The target was the bacterial Tail protein X: MTQAYLEHITKPGERWDLIAYRYYGNAKLLHHILKANPNMLCNPDRPVPLILEPGITLRIPVLEQAQIEAVRLPPWKQGAT

The starting binder was an antibody Fv: VH: QVQLVQSGAEVKKPGSSVKVSCKASGGTFSLDAISWVRQAPGQGLEWMGWIFIVDDTPNYAQKFQGRVIITADESSNTAYMELNSLKSEDTAVYYCAKNPYTQLPDGDVMYGLYFDIWGQGTMVTVSS VL: DIVLTQTPLSLPVSLGDQASISCRSSQSLEHFFDDDQLHWYLQKPGQSPKLLIYKVSNRASGVPDRFSGSGSGTDFTLKISRVEAEDLGVYFCSQFPTIRSRTFGAGTKLELK

A model of the two together, with the target as the first chain:
């Protein structure tokens, strides 16, 4: 399946969590961006850098609205209609 | 060269629905991202939502969530915007617009975040 | 949500004048970094909007070099070095805050004195 991405070119001092907040409104969704940019992943023994080098082109995956909304709901609201 | 041609003007009553079409030509519709933007008389521009044709994924502005449905039909190269429960304040010109894109070496698609091609607009009037 | 404030709302000019249009984005406590996704559109009377400048300073295809965009942070400017009759209309700035939102300024009407 062809995947859709938005283009993001990093700026000085940007953070993975703030980029996720920028595009999704929720910093907790940063793992989707990490998965889409595997060349930014370190080996298991090293943490992913919190702050990015400037000038890097990132692929920002287009998420379904349900994916964005489900993460944002507190647990006691997920069953409510 | 890409063109977006929209359906004709509509007059609707409050409480009804409208479905506006946007037919693409001159490009590869299956790769397009199509947005819908409206402009009330004498007012500015208001984004309603978009759809990525490659994976049939719509995203809606919070204001329109629950009232707008954006779909696409690849066989006719046409995107649609349906707005339900119409009110008089929904009277506006409705535009479709597309983003530019680049195909990546692995076959995926990366989209710009601006609109390079716009449809001609469709006037929707909601009155009793 | 981000609010884009354009000034002025109306800009009367004579042909040949230099024109300058400002767009200022609001900052929430949660947005502290520069955003290069600031775009400009021109809507001529009776027409749909047309892309003019993308990503702050890049002219769209066919846009003459008398148009220039600049800015960073929250403050952005569109300049026209010598206004021509074909430049008259309403200019909108736009920003892409999230995947679920696009924000437009209220518009600046460039018109003859």
């Amino acid at each position: 399946m062809t995947q859709a991405y938005l283009e993001h070119i990093t700026k000085p001092g940007e953070r993975w969590d703030l980029i996720a907040y920028r595009y999704y409104g929720n910093a907790k969704l940063l793992h989707h961006i990490l998965k889409a940019n595997p060349n930014m992943l370190c080996n298991p023994d090293r943490p992913v850098p919190l702050i990015l080098e400037p000038g890097i082109t990132l692929r920002i995956p287009v998420l379904e609205q349900a994916q964005i909304e489900a993460v944002r709901l507190p647990p006691w609201k997920q069953g409510a209609t | 060269q890409v063109q977006l041609v929209q359906s004709g003007a509509e007059v609707k009553k409050p409480g009804s629905s409208v479905k506006v079409s946007c037919k693409a030509s001159g490009g590869t519709f299956s790769l397009d991202a199509i947005s819908w933007v409206r402009q009330a008389p004498g007012q500015g521009l208001e984004w309603m939502g978009w759809i990525f044709i490659v994976d049939d994924t719509p995203n809606y502005a919070q204001k329109f969530q629950g009232r707008v449905i954006i779909t696409a039909d690849e066989s006719s190269n046409t995107a649609y915007m349906e707005l339900n429960s119409l009110k008089s304040e929904d009277t506006a010109v409705y535009y479709c617009a597309k983003n530019p894109y680049t195909q990546l070496p692995d076959g995926d698609v990366m989209y710009g975040l601006y609109f390079d091609i716009w449809g001609q607009g469709t006037m929707v009037t909601v009155s009793s | 949500d981000i609010v884009l404030t354009q000034t002025p709302l109306s800009l009367p000019v004579s042909l040949g004048d230099q024109a300058s249009i400002s767009c200022r984005s609001s900052q929430s406590l949660e947005h502290f970094f520069d955003d290069d996704q600031l775009h400009w559109y021109l809507q001529k009377p009776g027409q749909s909007p047309k892309l003019l400048i993308y990503k702050v300073s890049n002219r769209a295809s066919g846009v003459p070099d008398r148009f220039s965009g600049s800015g960073s942070g929250t403050d952005f400017t569109l300049k026209i070095s010598r206004v021509e009759a074909e430049d008259l209309g309403v200019y909108f700035c736009s920003q892409f805050p999230t995947i679920r939102s696009r924000t437009f300024g209220a518009g600046t009407k460039l018109e003859l004195k």

The site comprised target strands around Y5 and R59, a hydrophobic patch at L6 and V62, and helical stretches around R22 and Q65. The heavy chain (HC) paired its CDR-H3 backbone with the first strand, while the light chain (LC) gathered around R22. Binder residues carry the prefix HC or LC, all others belong to the target, and numbering is sequential along each chain. All structures and binding outcomes were computed, and none was measured.

The first design combined LC F33->L and LC F96->Y. LC F33 had rested on R22, while LC F96 touched L6 and hydrogen-bonded to R22 through its backbone. The predicted verdict was an equivalent binder. The leucine only grazed R22, and the tyrosine packed there in place of the former contacts, perhaps compensating. The starting binder remained the parent sequence.

Next came LC P97->L and LC R100->T. The proline's backbone had bonded to R22, and the arginine had touched Q65 and formed a salt bridge with E69. When both were applied, binding was predicted to strengthen, and they were carried forward. The leucine kept the backbone bond, while the threonine merely brushed Q65 and I68. Removing a positive charge near R72 may have outweighed the lost salt bridge, though neither substitution was tested alone.

HC P58->R replaced a CDR-H2 proline that had scarcely reached target Q65.

Before that substitution is followed through, note that each design started from the current parent sequence.

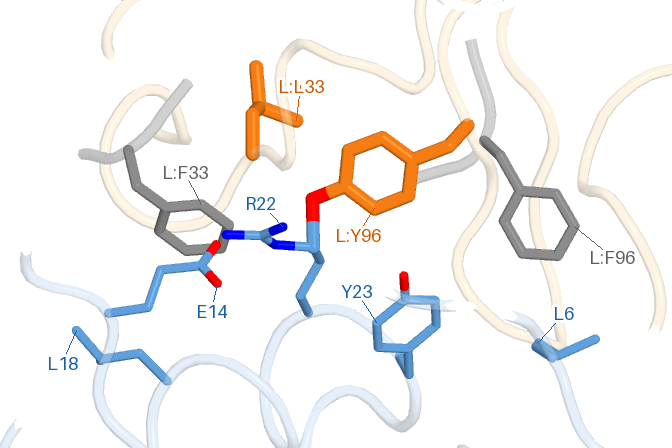
LC F96->Y and LC F33->L are shown near L6, R22 and Y23, with old side chains gray, new ones orange and target residues blue. Each close-up shows one of several predicted models, with close polar atoms joined by dashes; the discussion ignores those that don't recur across predictions.



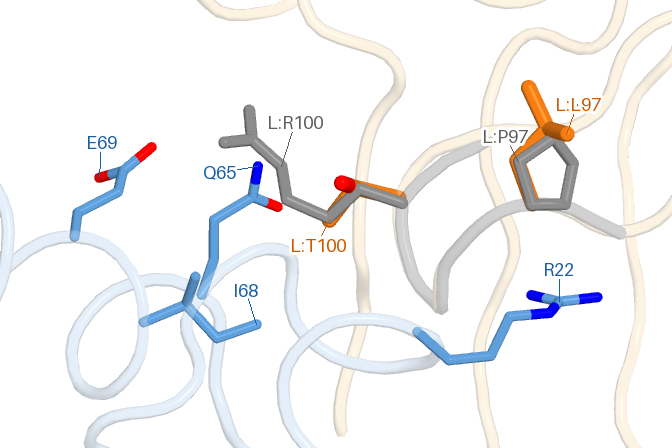
LC R100->T and LC P97->L are shown with target R22, Q65, I68 and E69.

In the model, HC P58->R appeared to leave the antibody better at binding, and it joined the parent sequence. The arginine hardly touched the target either. HC T57 gained packing on V62 and HC Q65 on target Q65, while LC F96 and LC I99 left L6, so any benefit was probably indirect.

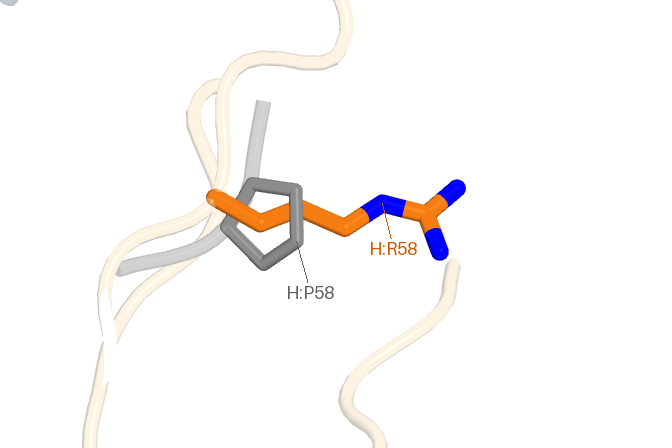
HC P58->R is shown, with no target residue close enough to draw.

The next design paired HC Y111->W with LC T98->N. The tyrosine had packed on A4 and paired its backbone with Y5 and E7; the threonine had touched Y23 and Y24. This variant was expected to bind less avidly and was dropped. Tryptophan kept the tyrosine's contacts, but asparagine lost Y24, and HC D108 and HC V109 lost their hydrogen bonds to Q3. The larger ring may have disturbed the strand pairing.

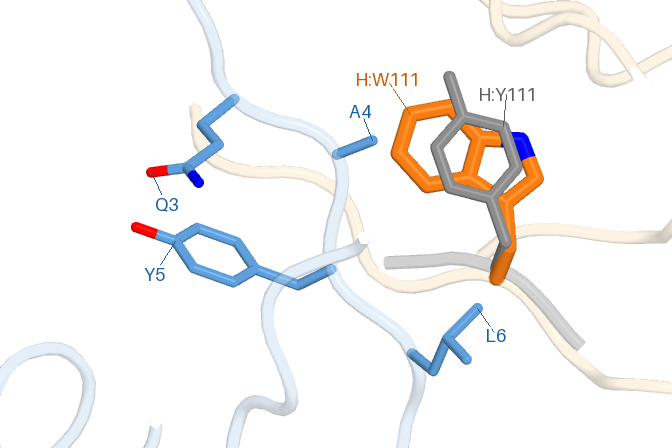
HC Y111->W is shown beside target Q3, A4, Y5 and L6.

HC Y111->W, again at the position touching A4, Y5 and E7, was then combined with LC D34->I, where aspartate had lain against K11. The pair was computed to be strongly unfavorable. Tryptophan again preserved the local contacts, while isoleucine met R22 instead of K11. Removing an acid from these basic surroundings may have been costly. Both tryptophan designs fared worse, but neither isolated it.

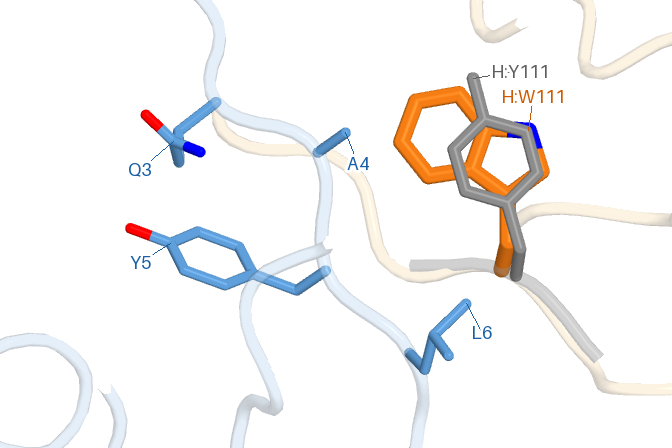
HC Y111->W is shown along the target strand from Q3 to L6.

HC F52->R and LC F32->Y changed two phenylalanines, the first lying on A4, L6 and V62 and the second on R22. The modelled grip loosened. Arginine retained only V62, and HC W50 also left L6, although the tyrosine gained a hydrogen bond to E14. A charged side chain plausibly suited the hydrophobic patch poorly.

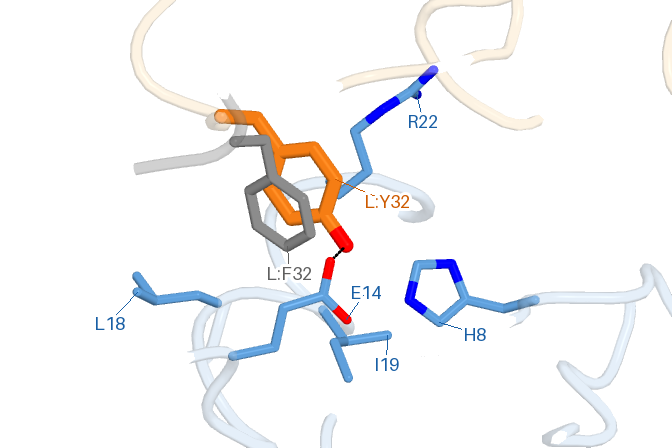
LC F32->Y is shown with target E14, L18 and R22.

HC F52->L revisited that patch alongside LC I99->L, where isoleucine had touched Y24, L63 and I68 and shared a backbone bond with Y23. The computed verdict was an equivalent binder, so the parent sequence stayed. HC L52 kept only V62, but LC L99 added L6 and V62 to the existing contacts. The light chain may have supplied the hydrophobic cover that the heavy chain surrendered.

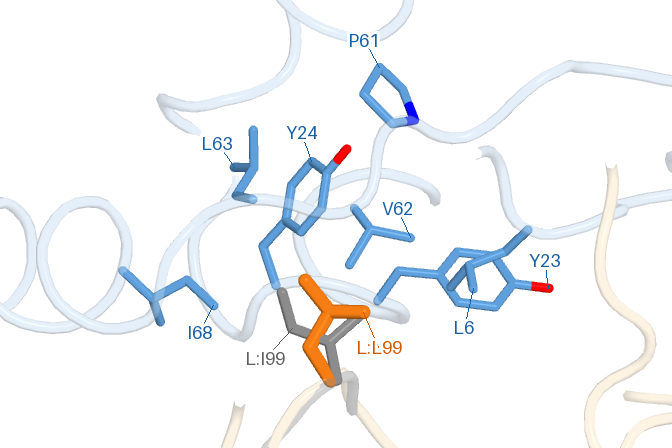
LC I99->L is shown among target L6, Y23, Y24, V62, L63 and I68.

LC L29->F and LC F32->V followed. The leucine had made no steady contact, whereas the phenylalanine had leaned on R22. With both applied, binding was predicted to persist about unchanged. Neither new residue engaged the target consistently, suggesting that this ring's contact with R22 was dispensable.

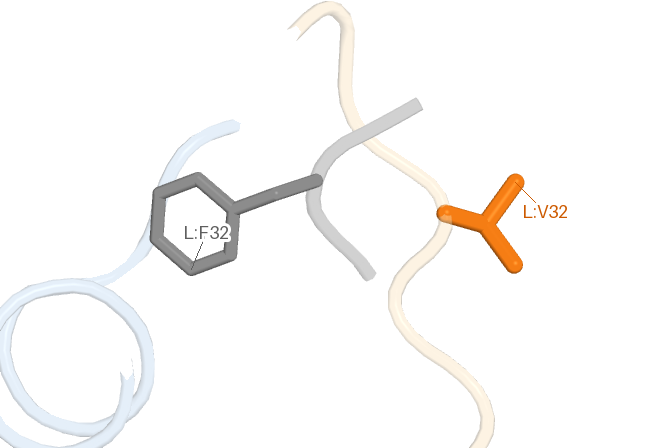
LC F32->V is shown with the old binder overlaid on the new pose and no target residue within drawing range.

HC D55->N and HC L104->E altered an aspartate bonded to the A4 backbone and a leucine resting on R59. In the model, the pair left binding no better or worse. Both new side chains made only glancing contact, so an acid placed near R59 did not automatically form a salt bridge. New packing of HC M110 on Y5 and L6 may have offset the losses.

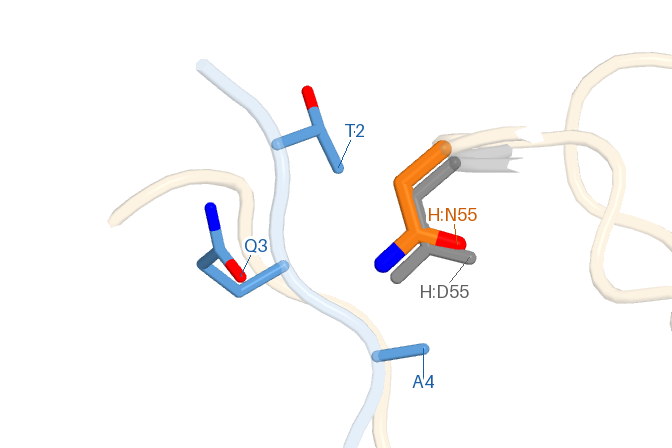
HC D55->N is shown beside target T2, Q3 and A4.

HC G107->A and LC L29->E changed a glycine that had skimmed T2 and a leucine without a steady partner. The variant was expected to bind much as before. Alanine still only skimmed T2 and glutamate found no partner, consistent with both positions being peripheral.

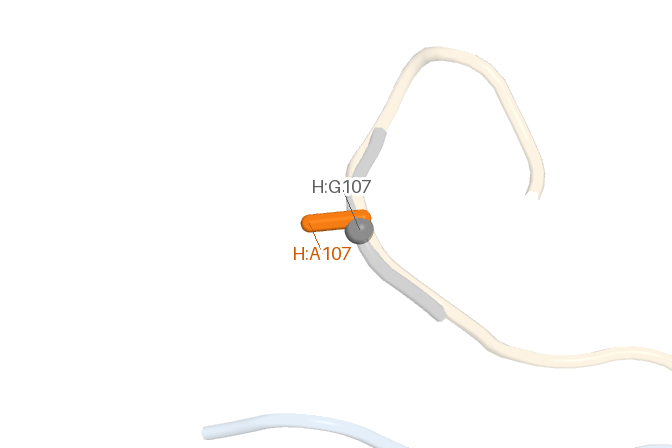
HC G107->A is shown, with no target residue near enough to include.

HC M110->I and HC L113->R came next. The methionine had spanned target E7, T57 and R59, and the leucine had covered L6. The predicted effect was unfavorable. Isoleucine reached only Y5, and HC Y111 lost its backbone bond to E7, although arginine kept L6 and added hydrogen bonds to E7 and Y23. A shorter, branched side chain probably could not replace methionine's reach, but the charge beside L6 may also have contributed.

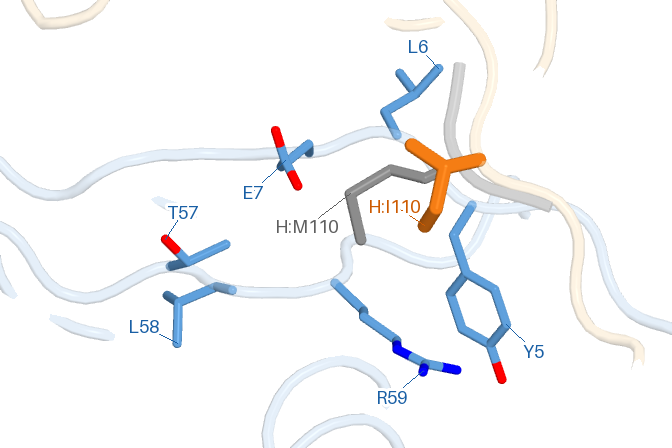
HC M110->I is shown with target Y5, E7, T57 and R59.

HC D106->N replaced a salt-bridge partner of R59, and LC L29->F a residue with no lasting contact. The modelled grip neither tightened nor loosened. Asparagine hardly met R59 and HC D108 lost its bridge too, while the phenylalanine now reached R22. Either these bridges contributed little, or the new packing compensated.

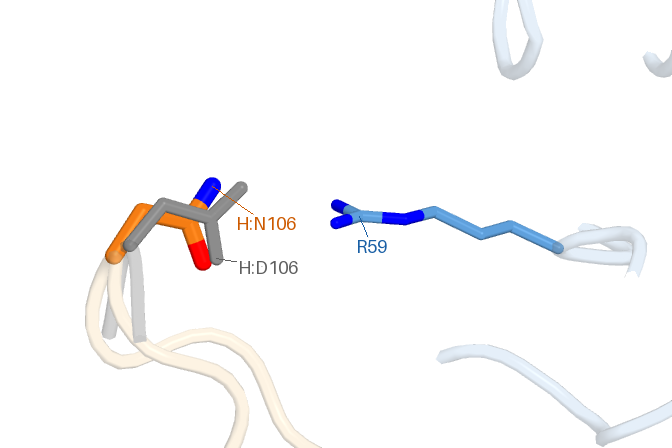
HC D106->N is shown beside target R59.

HC F52->Y and HC L104->Y put tyrosines where phenylalanine had covered A4, L6 and V62 and leucine had touched R59. The predicted verdict was a severely impaired binder. HC Y52 held only V62, and HC Y104 left R59 to hydrogen-bond with E7. HC W50 also lost L6, and HC Y111 its backbone bond to E7. The added bulk and polarity may have unsettled both the patch and the strand pairing.

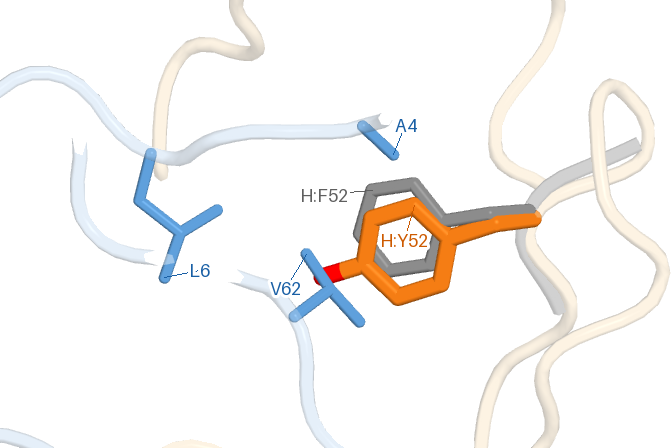
HC F52->Y is shown against target A4, L6 and V62.

LC H31->Q changed a histidine with no stable contact in the parent sequence. When it was applied, predicted binding stayed about the same. Glutamine likewise found no partner, which probably explained the tolerance, although LC F33 picked up E14.

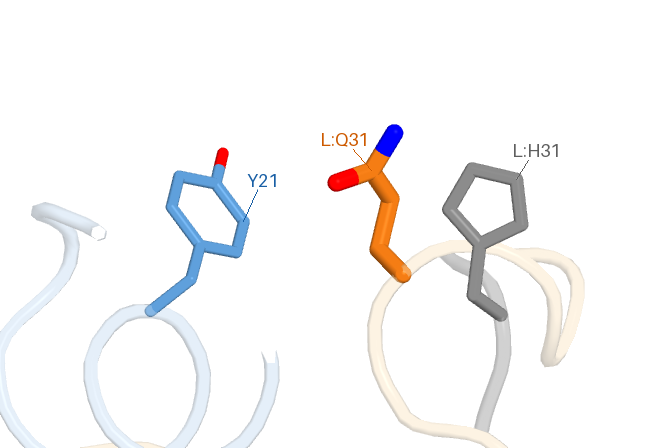
LC H31->Q is shown near target Y21, with the old binder overlaid on the new pose.

HC M110->H was combined with LC I99->N. The methionine had lain across target E7, T57 and R59, and the isoleucine against Y24, L63 and I68. In the model, the pair left the antibody worse at binding. Histidine touched Y5 and R59, while asparagine kept the backbone bond to Y23 but lost L63. Both more polar replacements may have packed less well.

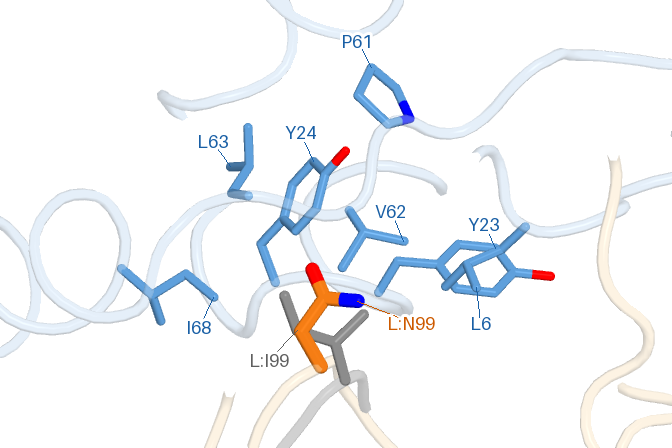
LC I99->N is shown among target Y23, Y24, L63 and I68.

HC N59->M and HC G112->S replaced an asparagine bonded to the L63 backbone and a glycine without steady contact. This variant was expected to bind more avidly and became the parent sequence. Methionine packed against L63 and I68, serine brushed E7, and LC I99 regained L6 and V62. Trading a hydrogen bond for hydrophobic packing was a plausible cause, though the serine's share could not be separated.

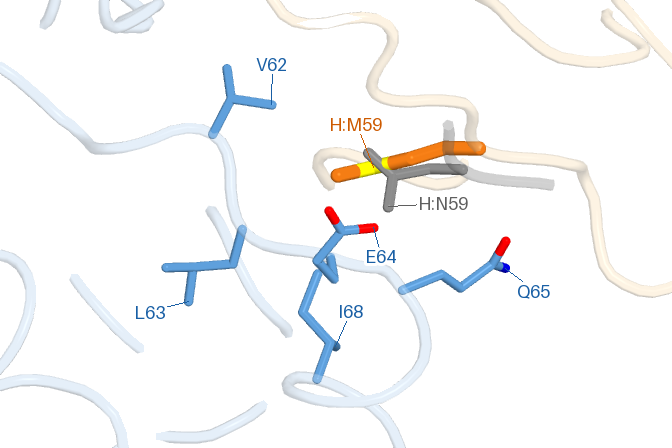
HC N59->M is shown with target V62, L63, Q65 and I68.

HC M110->H was then made alone, replacing the methionine across target E7, T57 and R59. The computed effect was unfavorable. Histidine kept E7 and R59 but exchanged T57 for Y5, while HC F52 lost A4 and HC L104 lost R59. A rigid ring apparently fitted this surface less well than a flexible chain.

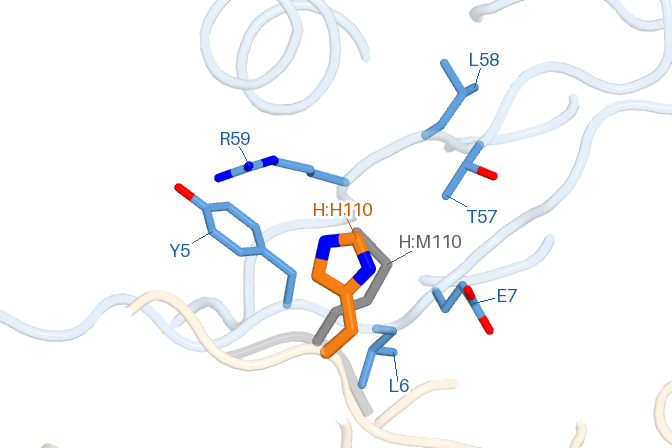
HC M110->H is shown with target Y5, E7, T57 and R59.

The best design carried HC P58->R, HC N59->M, HC G112->S, LC P97->L and LC R100->T, and was predicted to bind far better than the start, with a confidently modelled interface: VH: QVQLVQSGAEVKKPGSSVKVSCKASGGTFSLDAISWVRQAPGQGLEWMGWIFIVDDTRMYAQKFQGRVIITADESSNTAYMELNSLKSEDTAVYYCAKNPYTQLPDGDVMYSLYFDIWGQGTMVTVSS VL: DIVLTQTPLSLPVSLGDQASISCRSSQSLEHFFDDDQLHWYLQKPGQSPKLLIYKVSNRASGVPDRFSGSGSGTDFTLKISRVEAEDLGVYFCSQFLTITSRTFGAGTKLELK

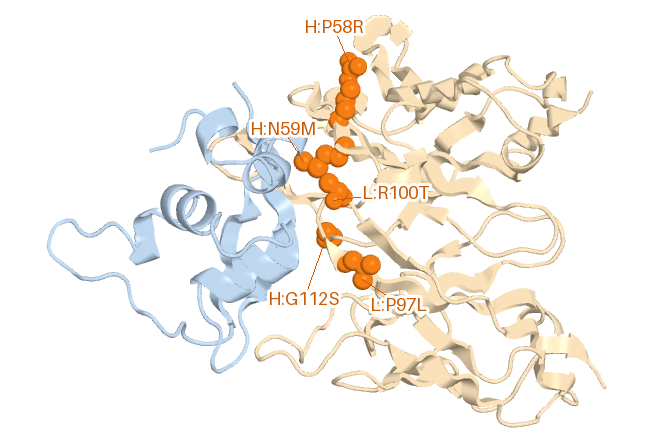
The final complex is shown with the target pale blue, the binder pale orange and the substituted side chains as orange spheres.

For this target, the predictions favored backbone pairing of HC V109 and HC Y111 with the Q3 to E7 strand, and a flexible methionine at HC 110. They favored hydrophobic cover of L6, V62, L63 and I68, shared among HC W50, HC F52, HC M59, HC L113 and LC I99. The preferred design also had arginine at HC 58, a small neutral residue at LC 100, CDR-L3 backbone bonds to R22 and Y23, and acids facing K11, R22 and R59, though the R59 bridges appeared replaceable. Histidine at HC 110 was the clearest choice to avoid. On evidence from paired substitutions only, the predictions also disfavored isoleucine there, tryptophan at HC 111, and charged or more polar side chains against the hydrophobic patch.